Target, an OmpA family protein from Pseudomonadota: MGADALFAFDKSGSNDMLPAGYAKLDRFAEDVKRFQRINAIRIIGHTDRKGSDAYNDALSMRRAETVRRYLVSRGVPVGIMSAQGLGKRYPVKECAATLPREQEIACLQPNRRVEIEVDGIGLLRQD

Starting minibinder: GEVRIEPKYQGDGNIDYTPRLDGDKFIVRVENRSEDPNATANAEVRASYNGKLYLRERKTLAPGEVVEWTVKIPKDADFSKFVMPLQINQ

Structure prediction before any mutation:
């Protein structure tokens, strides 16, 4: 497992986030303090292709919500954040279906992600 | 005018993007955190102003390689948009 993974396989709870995931989110929350203004933060959960659409939609939403709640606890304003799950619909990595199961799971890792889209960074408005 | 800052990557690497602000500069630190010695990735950051590209930085990163790219934000920019991909399990 890489040091920068946020959640253990098939996990989505706040107590299931890996230490590297907390470190990344803490850094993001500190960086938010250095921005002058942010219009919106969109937290978007994704899964790999394993499992049903319905299962993955729910899992990706729960992961996004967990990240949002953690960022609130770190002082990021709740009113500018939103969470959504997009399931398996937007892969960033393709892996051969013929791989042994463990190799396939490792290959698909980049798809098991949360993306944070920051919009309207006010760092451009200095007074 | 609107600034958008968009990371992209391709390949087998495990790419970690970390933004930070340093004065009027938006710094993007990019690391290939893969443990597989053969997992390389092509990392890229694009910045555009009112839809017009003014910066594109690219680098092929071997496992363990780090690059920091500086995006100078135009003085009159109203927005910037950055996507921070966070991988969530193995």
């Amino acid at each position: 497992m890489g040091a920068d993974a946020l959640f253990a396989f098939d996990k989505s709870g706040s107590n299931d986030m890996l230490p590297a995931g907390y470190a990344k989110l803490d850094r993001f929350a500190e960086d938010v303090k250095r921005f002058q203004r942010i219009n919106a933060i969109r937290i978007i959960g994704h899964t790999d292709r394993k499992g049903s659409d319905a299962y993955n939609d729910a899992l990706s939403m729960r992961r996004a919500e967990t990240v949002r709640r953690y960022l609130v606890s770190r002082g990021v304003p709740v009113g500018i954040m939103s969470a959504q799950g997009l399931g398996k619909r937007y892969p960033v990595k393709e892996c051969a279906a013929t791989l042994p199961r463990e190799q396939e799971i490792a290959c698909l890792q980049p798809n098991r992600r949360v993306e944070i889209e920051v919009d309207g960074i006010g760092l451009l408005r200095q007074d | 005018g609107e600034v958008r800052i968009e990371p992209k990557y391709q390949g087998d690497g495990n790419i970690d993007y970390t933004p930070r602000l340093d004065g009027d500069k938006f710094i993007v630190r990019v690391e290939n955190r893969s443990e597989d010695p053969n997992a390389t990735a092509n990392a890229e950051v694009r910045a555009s102003y009112n839809g017009k590209l003014y910066l594109r930085e690219r680098k092929t990163l071997a496992p363990g390689e780090v690059v920091e790219w500086t995006v100078k934000i135009p003085k009159d920019a109203d927005f910037s948009k950055f996507v921070m991909p966070l991988q969530i399990n193995q």

All structures and outcomes here are computed, not measured, with each effect judged by comparing predicted interfaces.

## Mutant 1

Is the binder substitution Q87P predicted to strengthen or weaken binding?

Result: It is predicted to weaken it, so the starting design remains the baseline. Binder Q87, in strand 7, only grazes target K24, Q109, P110, R112 and R113. With proline, the complex cannot be modelled reliably, and these faint contacts do not explain why.

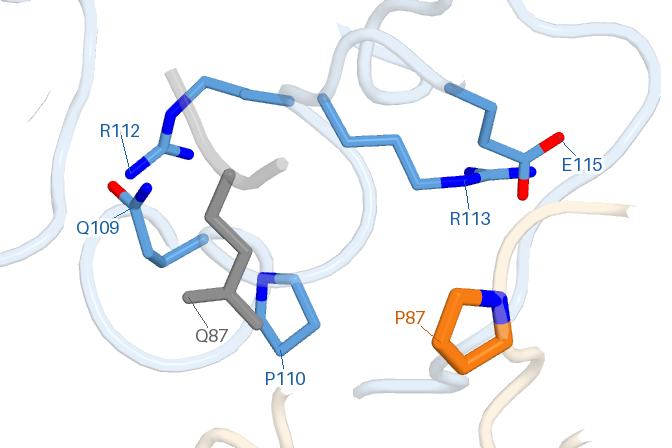
Q87P laid onto the earlier pose, with the old side chain gray, the new one orange, and target Q109, P110, R112 and R113 blue. Only one of the repeated predictions is pictured each time, with dashes for its possible hydrogen bonds; the text follows the consensus of the predictions, so the two can differ.

## Mutant 2

Should we expect R20Q to boost binding?

Result: No, expect a decline, and the baseline stays. Binder R20, in strand 2, lightly touches target D31, while the glutamine mutant has no dependable pose. Removing a positive charge near an aspartate may matter, but the evidence is thin.

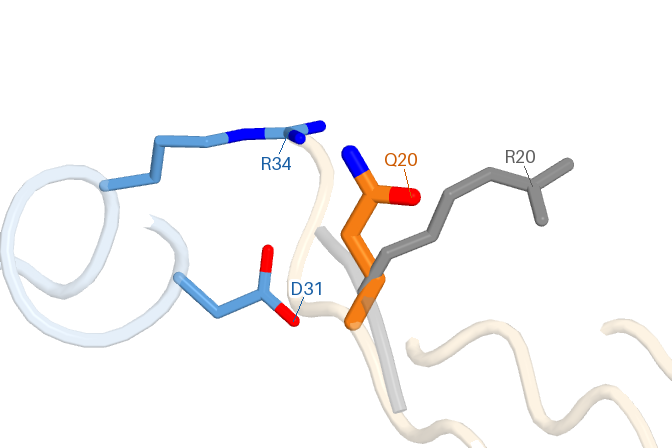
R20Q laid onto the earlier pose, beside target D31 and R34.

## Mutant 3

Does R33L lose or gain affinity relative to the baseline?

Result: Neither; predicted affinity is about the same, and the substitution is set aside. In a binder loop, R33 rests against target D4 and forms a salt bridge with it. Leucine keeps only the packing, suggesting that the bridge is dispensable, although new contacts between binder F79 and target I121 may compensate.

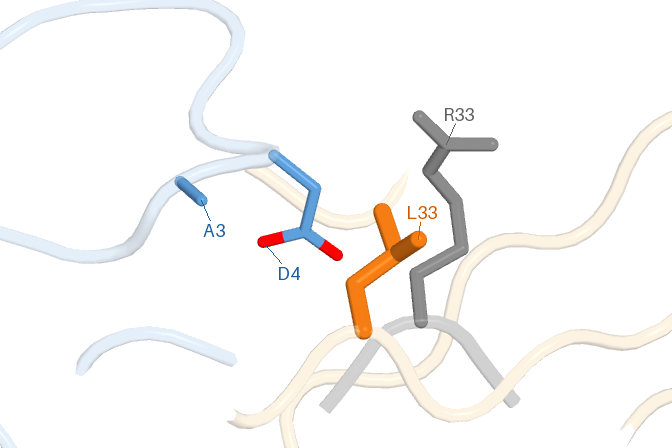
R33L near target A3 and D4.

## Mutant 4

Are R33L, S80L, Q87P and Q90A together predicted to strengthen or weaken binding?

Result: They are predicted to strengthen it greatly, and all four enter the baseline. In strand 7, binder L80 keeps serine's backbone hydrogen bonds to target G120 and I121, and extends its packing from I121 to L123, a nonpolar pair suited to leucine. Binder P87 gains a backbone hydrogen bond with target L6.

In the binder's loops, L33 loses the contact with target D4, and A90 gives up hydrogen bonds to target Q109 and R112. The pose shifts, adding salt bridges from binder R4 and D16 to target E117 and R27, respectively. No single substitution can take the credit. Since Q87P alone is unfavorable, its effect may depend on the others.

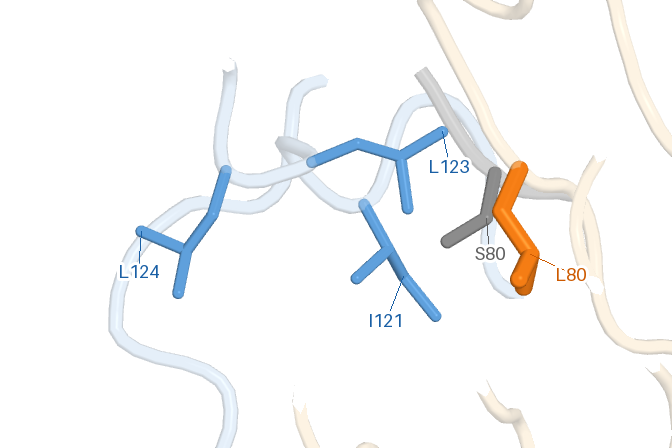
S80L beside target I121, L123 and L124.

## Mutant 5

Is L86K likely to boost binding?

Result: No, expect a steep decline; the baseline keeps L86. This strand 7 leucine nestles against target L6, K24 and I116 while its backbone pairs with target V114. Lysine yields no reliable pose, plausibly because it brings a positive charge among nonpolar side chains and beside another lysine.

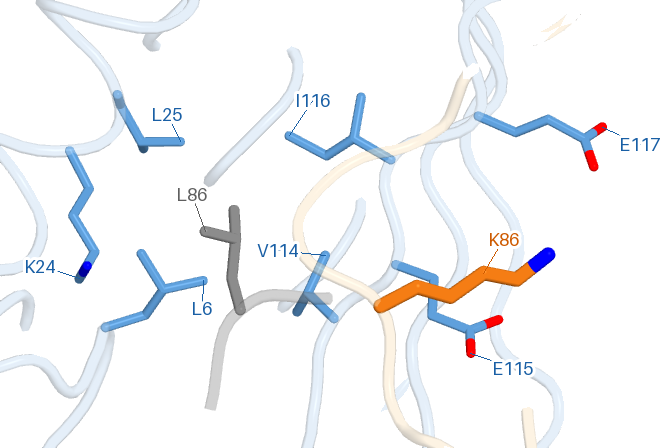
L86K laid onto the earlier pose, among target L6, K24, V114 and I116.

## Mutant 6

Does Y9R lose or gain affinity?

Result: It gains predicted affinity and joins the baseline. Binder Y9, in a loop, just brushes target D4, whereas arginine forms a salt bridge with it. Binder I15 and P87 also pick up contacts with that aspartate, so the benefit may come from both charge pairing and a closer local fit.

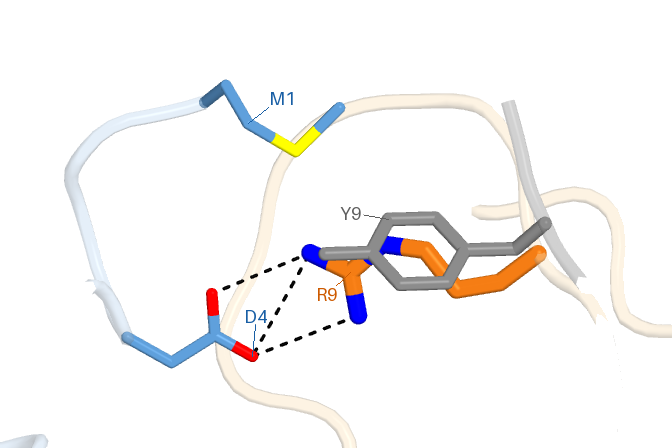
Y9R near target M1 and D4.

## Mutant 7

Is the combination of D12P, I15P, F79A and A90Q predicted to strengthen or weaken binding?

Result: Neither; predicted binding stays about the same, and none is carried forward. Binder P12 loses a faint contact with target M1, and binder P15 keeps a backbone hydrogen bond to target K24 but loses the one to D4. Binder A79 trades packing against target G120 for a light touch on I121. Binder Q90 exchanges a backbone bond with target F9 for packing there and a hydrogen bond to target R112. Gains and losses may cancel.

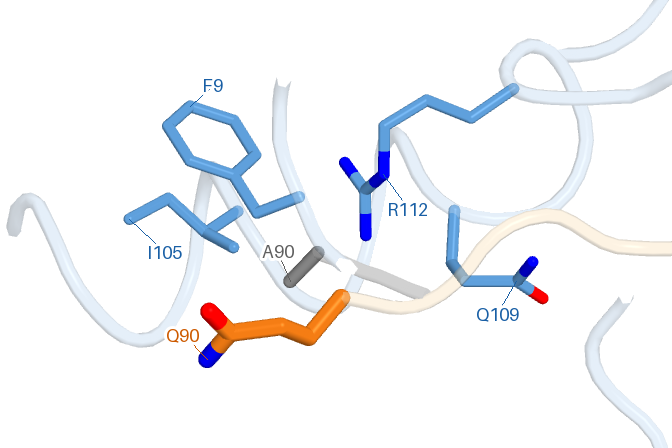
A90Q with target F9, I105, Q109 and R112.

## Mutant 8

Should we expect a boost from F26Y?

Result: No, expect weaker binding; the baseline is unchanged. Binder F26, in strand 3, lies against target F35, but tyrosine makes no lasting target contact. The pose shifts, and binder R9 loses its salt bridge to target D4. The added hydroxyl may be a poor match for nonpolar surroundings.

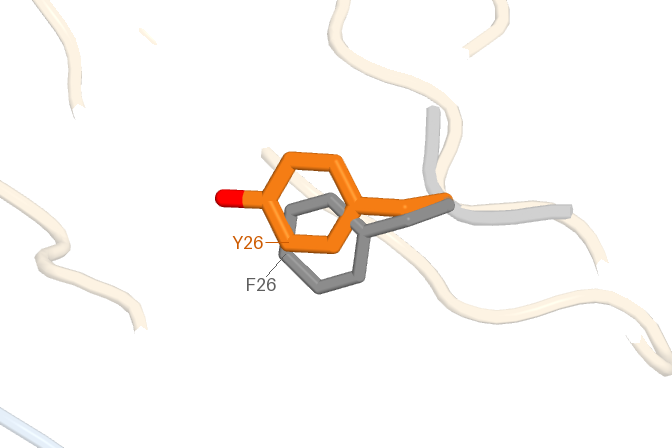
F26Y, with the old binder laid onto the new pose and no target residue close enough to draw.

## Mutant 9

Compared with the baseline, does D22E lose or gain affinity?

Result: It loses predicted affinity and is dropped. Neither acid at this strand 2 position touches the target consistently, so direct contacts offer no explanation. Elsewhere, binder R9 and I15 lose bonds to target D4, and binder N14 loses one to target K24, suggesting an indirect effect.

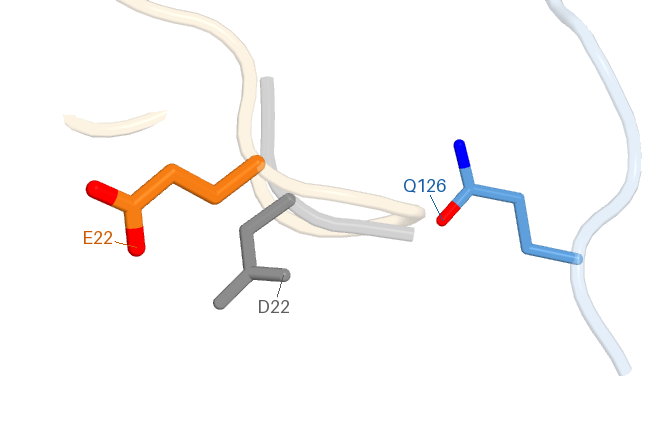
D22E near target Q126.

## Mutant 10

Are Y17E, R20I, L21D and P87V together predicted to strengthen or weaken binding?

Result: They are predicted to weaken it sharply, so the baseline stands. In binder strand 2, E17 and I20 lose marginal contacts with target D31 and F35, respectively. Binder L21 packs against target F35 and L123, whereas aspartate merely skims target Q36. Binder V87 meets target Q109 but lacks proline's backbone bond to target L6. Lost nonpolar packing and backbone pairing are both plausible causes, which this mutant cannot separate.

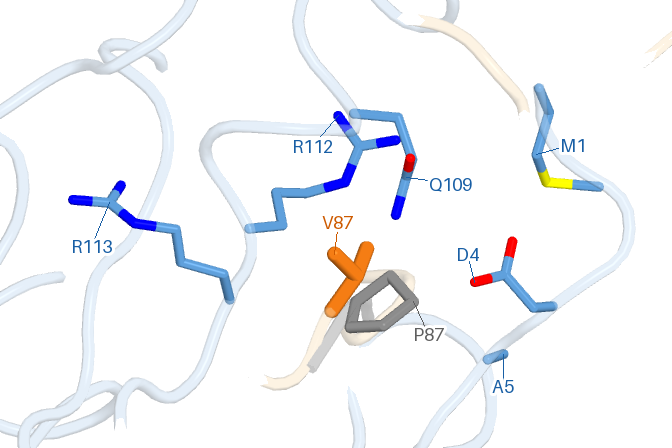
P87V with target D4, A5, Q109 and R112.

## Mutant 11

Should P19A, N50K, L80E and P87E together boost binding?

Result: No, expect a large decline, and none is kept. In the baseline, binder P19 sits against target D31 and F35, binder L80 against target I121 and L123, and binder P87 bonds to target L6. Binder loop residue N50 has no steady partner. The mutant cannot be placed with confidence. Glutamate seems ill suited to the nonpolar neighbors of position 80, but any of the four could contribute.

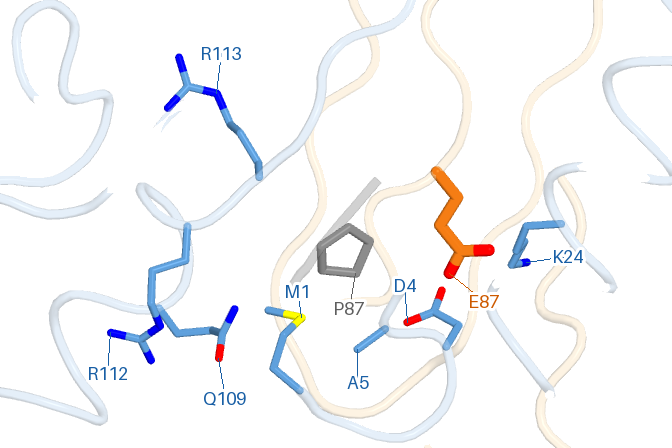
P87E laid onto the earlier pose, near target D4, A5, K24 and R113.

## Mutant 12

Does a mutant carrying D22Y, L80V, L86E and A90L lose or gain affinity?

Result: It loses a great deal of predicted affinity, and the baseline holds. Binder D22 has no stable target contact, but L80, L86 and A90 all bond to the target's backbone. No trustworthy pose emerges for the mutant. A charge at binder position 86, facing target L6 and I116, is a reasonable suspect given L86K, though it is not isolated here.

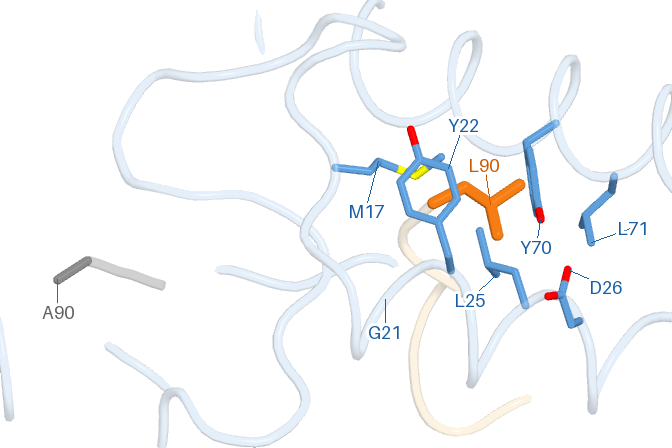
A90L laid onto the earlier pose, with target M17, Y22, L25 and Y70.

## Mutant 13

Is F82D predicted to strengthen or weaken binding?

Result: It is predicted to weaken it severely, so F82 stays. This binder residue pairs its backbone with target V118, and the aspartate mutant has no convincing pose. Aspartate is small, charged and a poor strand former, so it may unsettle the pairing along strand 7.

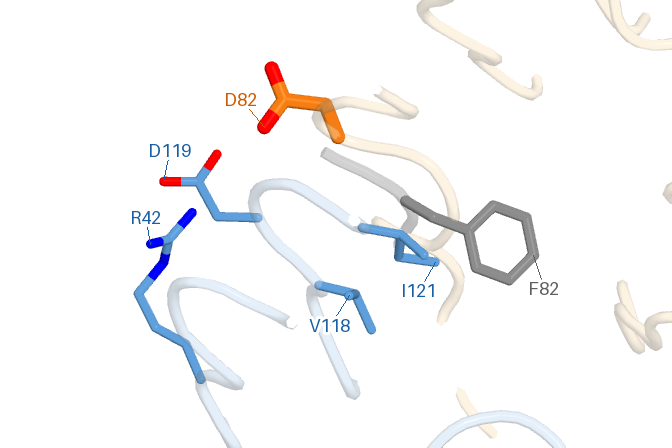
F82D laid onto the earlier pose, beside target R42, V118, D119 and I121.

## Mutant 14

Should we expect F79R to boost binding?

Result: Yes, a boost is predicted, and this becomes the baseline. Binder F79, in strand 7, rests on target G120. Arginine instead forms a salt bridge with target D119 and lies against I121, which suits its charged tip and long stem. The pose shifts: binder D16 gains a salt bridge to target K24, while binder R4 and R9 lose theirs to target E117 and D4. The benefit may reflect this whole rearrangement.

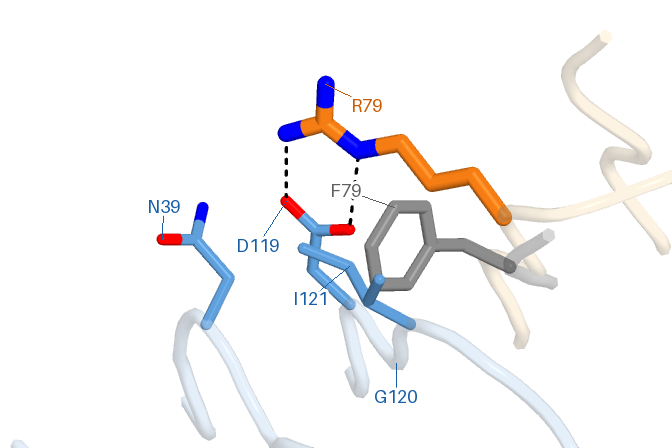
F79R, with the old binder laid onto the new pose, near target N39, D119, G120 and I121.

## Mutant 15

Does affinity fall or rise with L80K?

Result: Predicted affinity falls steeply, and the baseline retains leucine. Binder L80 now packs against target F35 and shares a backbone hydrogen bond with target G120. Lysine leaves the pose uncertain, probably because its charge fits this nonpolar patch badly.

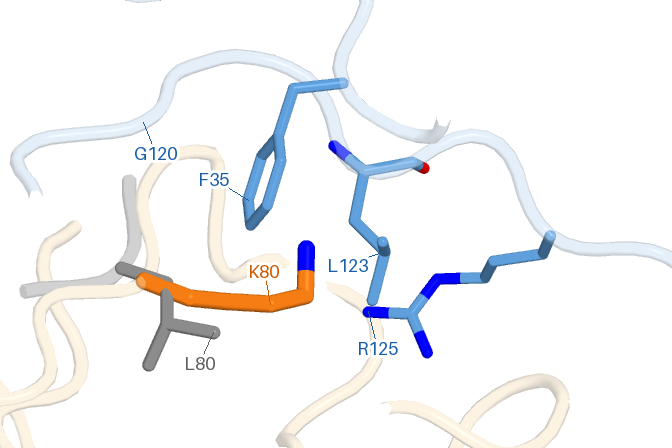
L80K laid onto the earlier pose, with target F35, G120, L123 and R125.

## Mutant 16

Is F82E predicted to make binding stronger or weaker?

Result: Predicted binding is far weaker, and the substitution is discarded. In this baseline, binder F82 packs against target F28, F35 and V118. Glutamate keeps the backbone bond and packing with V118 but loses both aromatic partners. Together with F82D, this suggests that backbone pairing is not enough and the nonpolar ring matters.

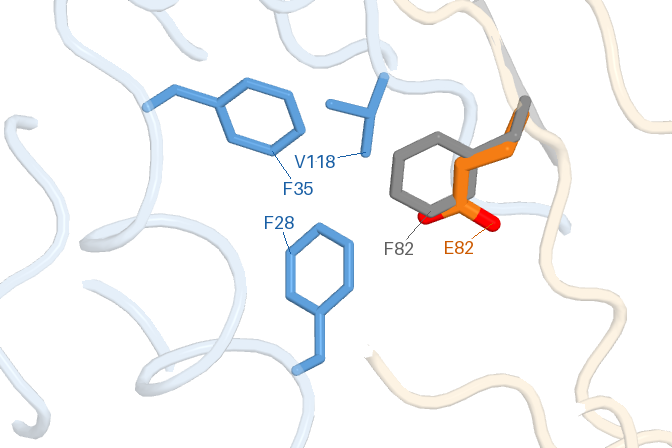
F82E facing target F28, F35 and V118.

## Mutant 17

Is a boost in binding likely with I88D?

Result: No, expect a decline; the baseline keeps I88. This binder loop residue packs against target F7, R63, R112 and R113. Aspartate preserves those contacts and adds a salt bridge to target R63, but loses a backbone hydrogen bond to target Q109. The pose also shifts, costing binder D16 and T18 their contacts with target K24. The new charge pair may not repay the cost of shielding aspartate from water.

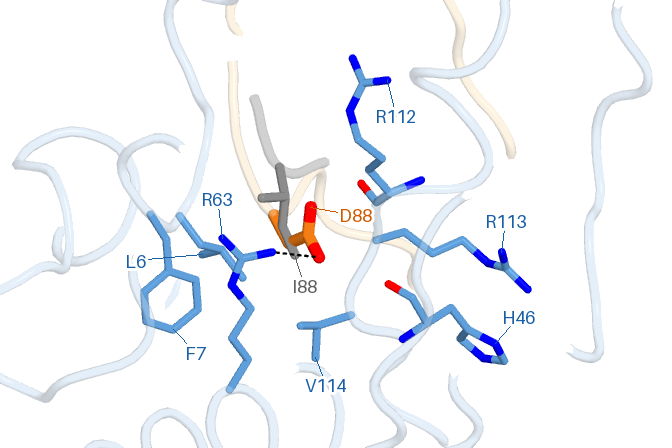
I88D among target F7, R63, R112 and R113.

## What the predictions favor

The best design is mutant 14, which carries Y9R, R33L, F79R, S80L, Q87P and Q90A. Its interface is confidently modelled, and it is predicted to bind far better than the start.

Its sequence: GEVRIEPKRQGDGNIDYTPRLDGDKFIVRVENLSEDPNATANAEVRASYNGKLYLRERKTLAPGEVVEWTVKIPKDADRLKFVMPLPINA

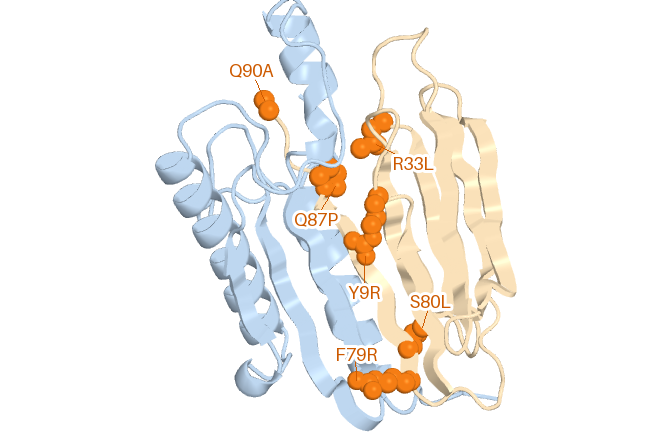
The whole final complex, with the target pale blue, the binder pale orange and the side chains that differ from the start as orange spheres.

The predictions favor a binder strand whose positions 80, 82, 84 and 86 pair with the backbone of target G120, I116, V118 and V114 while presenting nonpolar side chains. Binder L80, F82 and M84 cover target F28 and F35, and binder L86 meets target L6 and I116. Further along, binder P87, I88 and N89 bond to the backbone of target L6, R112 and F7, though proline at 87 appears in an improved design only alongside other substitutions.

Around this core, the predictions favor keeping binder L21 against target F35 and L123, phenylalanine over tyrosine at 26, and isoleucine over aspartate at 88. Arginine is favored at binder positions 79 and 9, where it can reach target D119 and D4, although only the D119 bridge persists in the final pose.

Above all, they favor avoiding charge at binder positions 80, 82 and 86: every mutant that puts one there is predicted to bind far worse.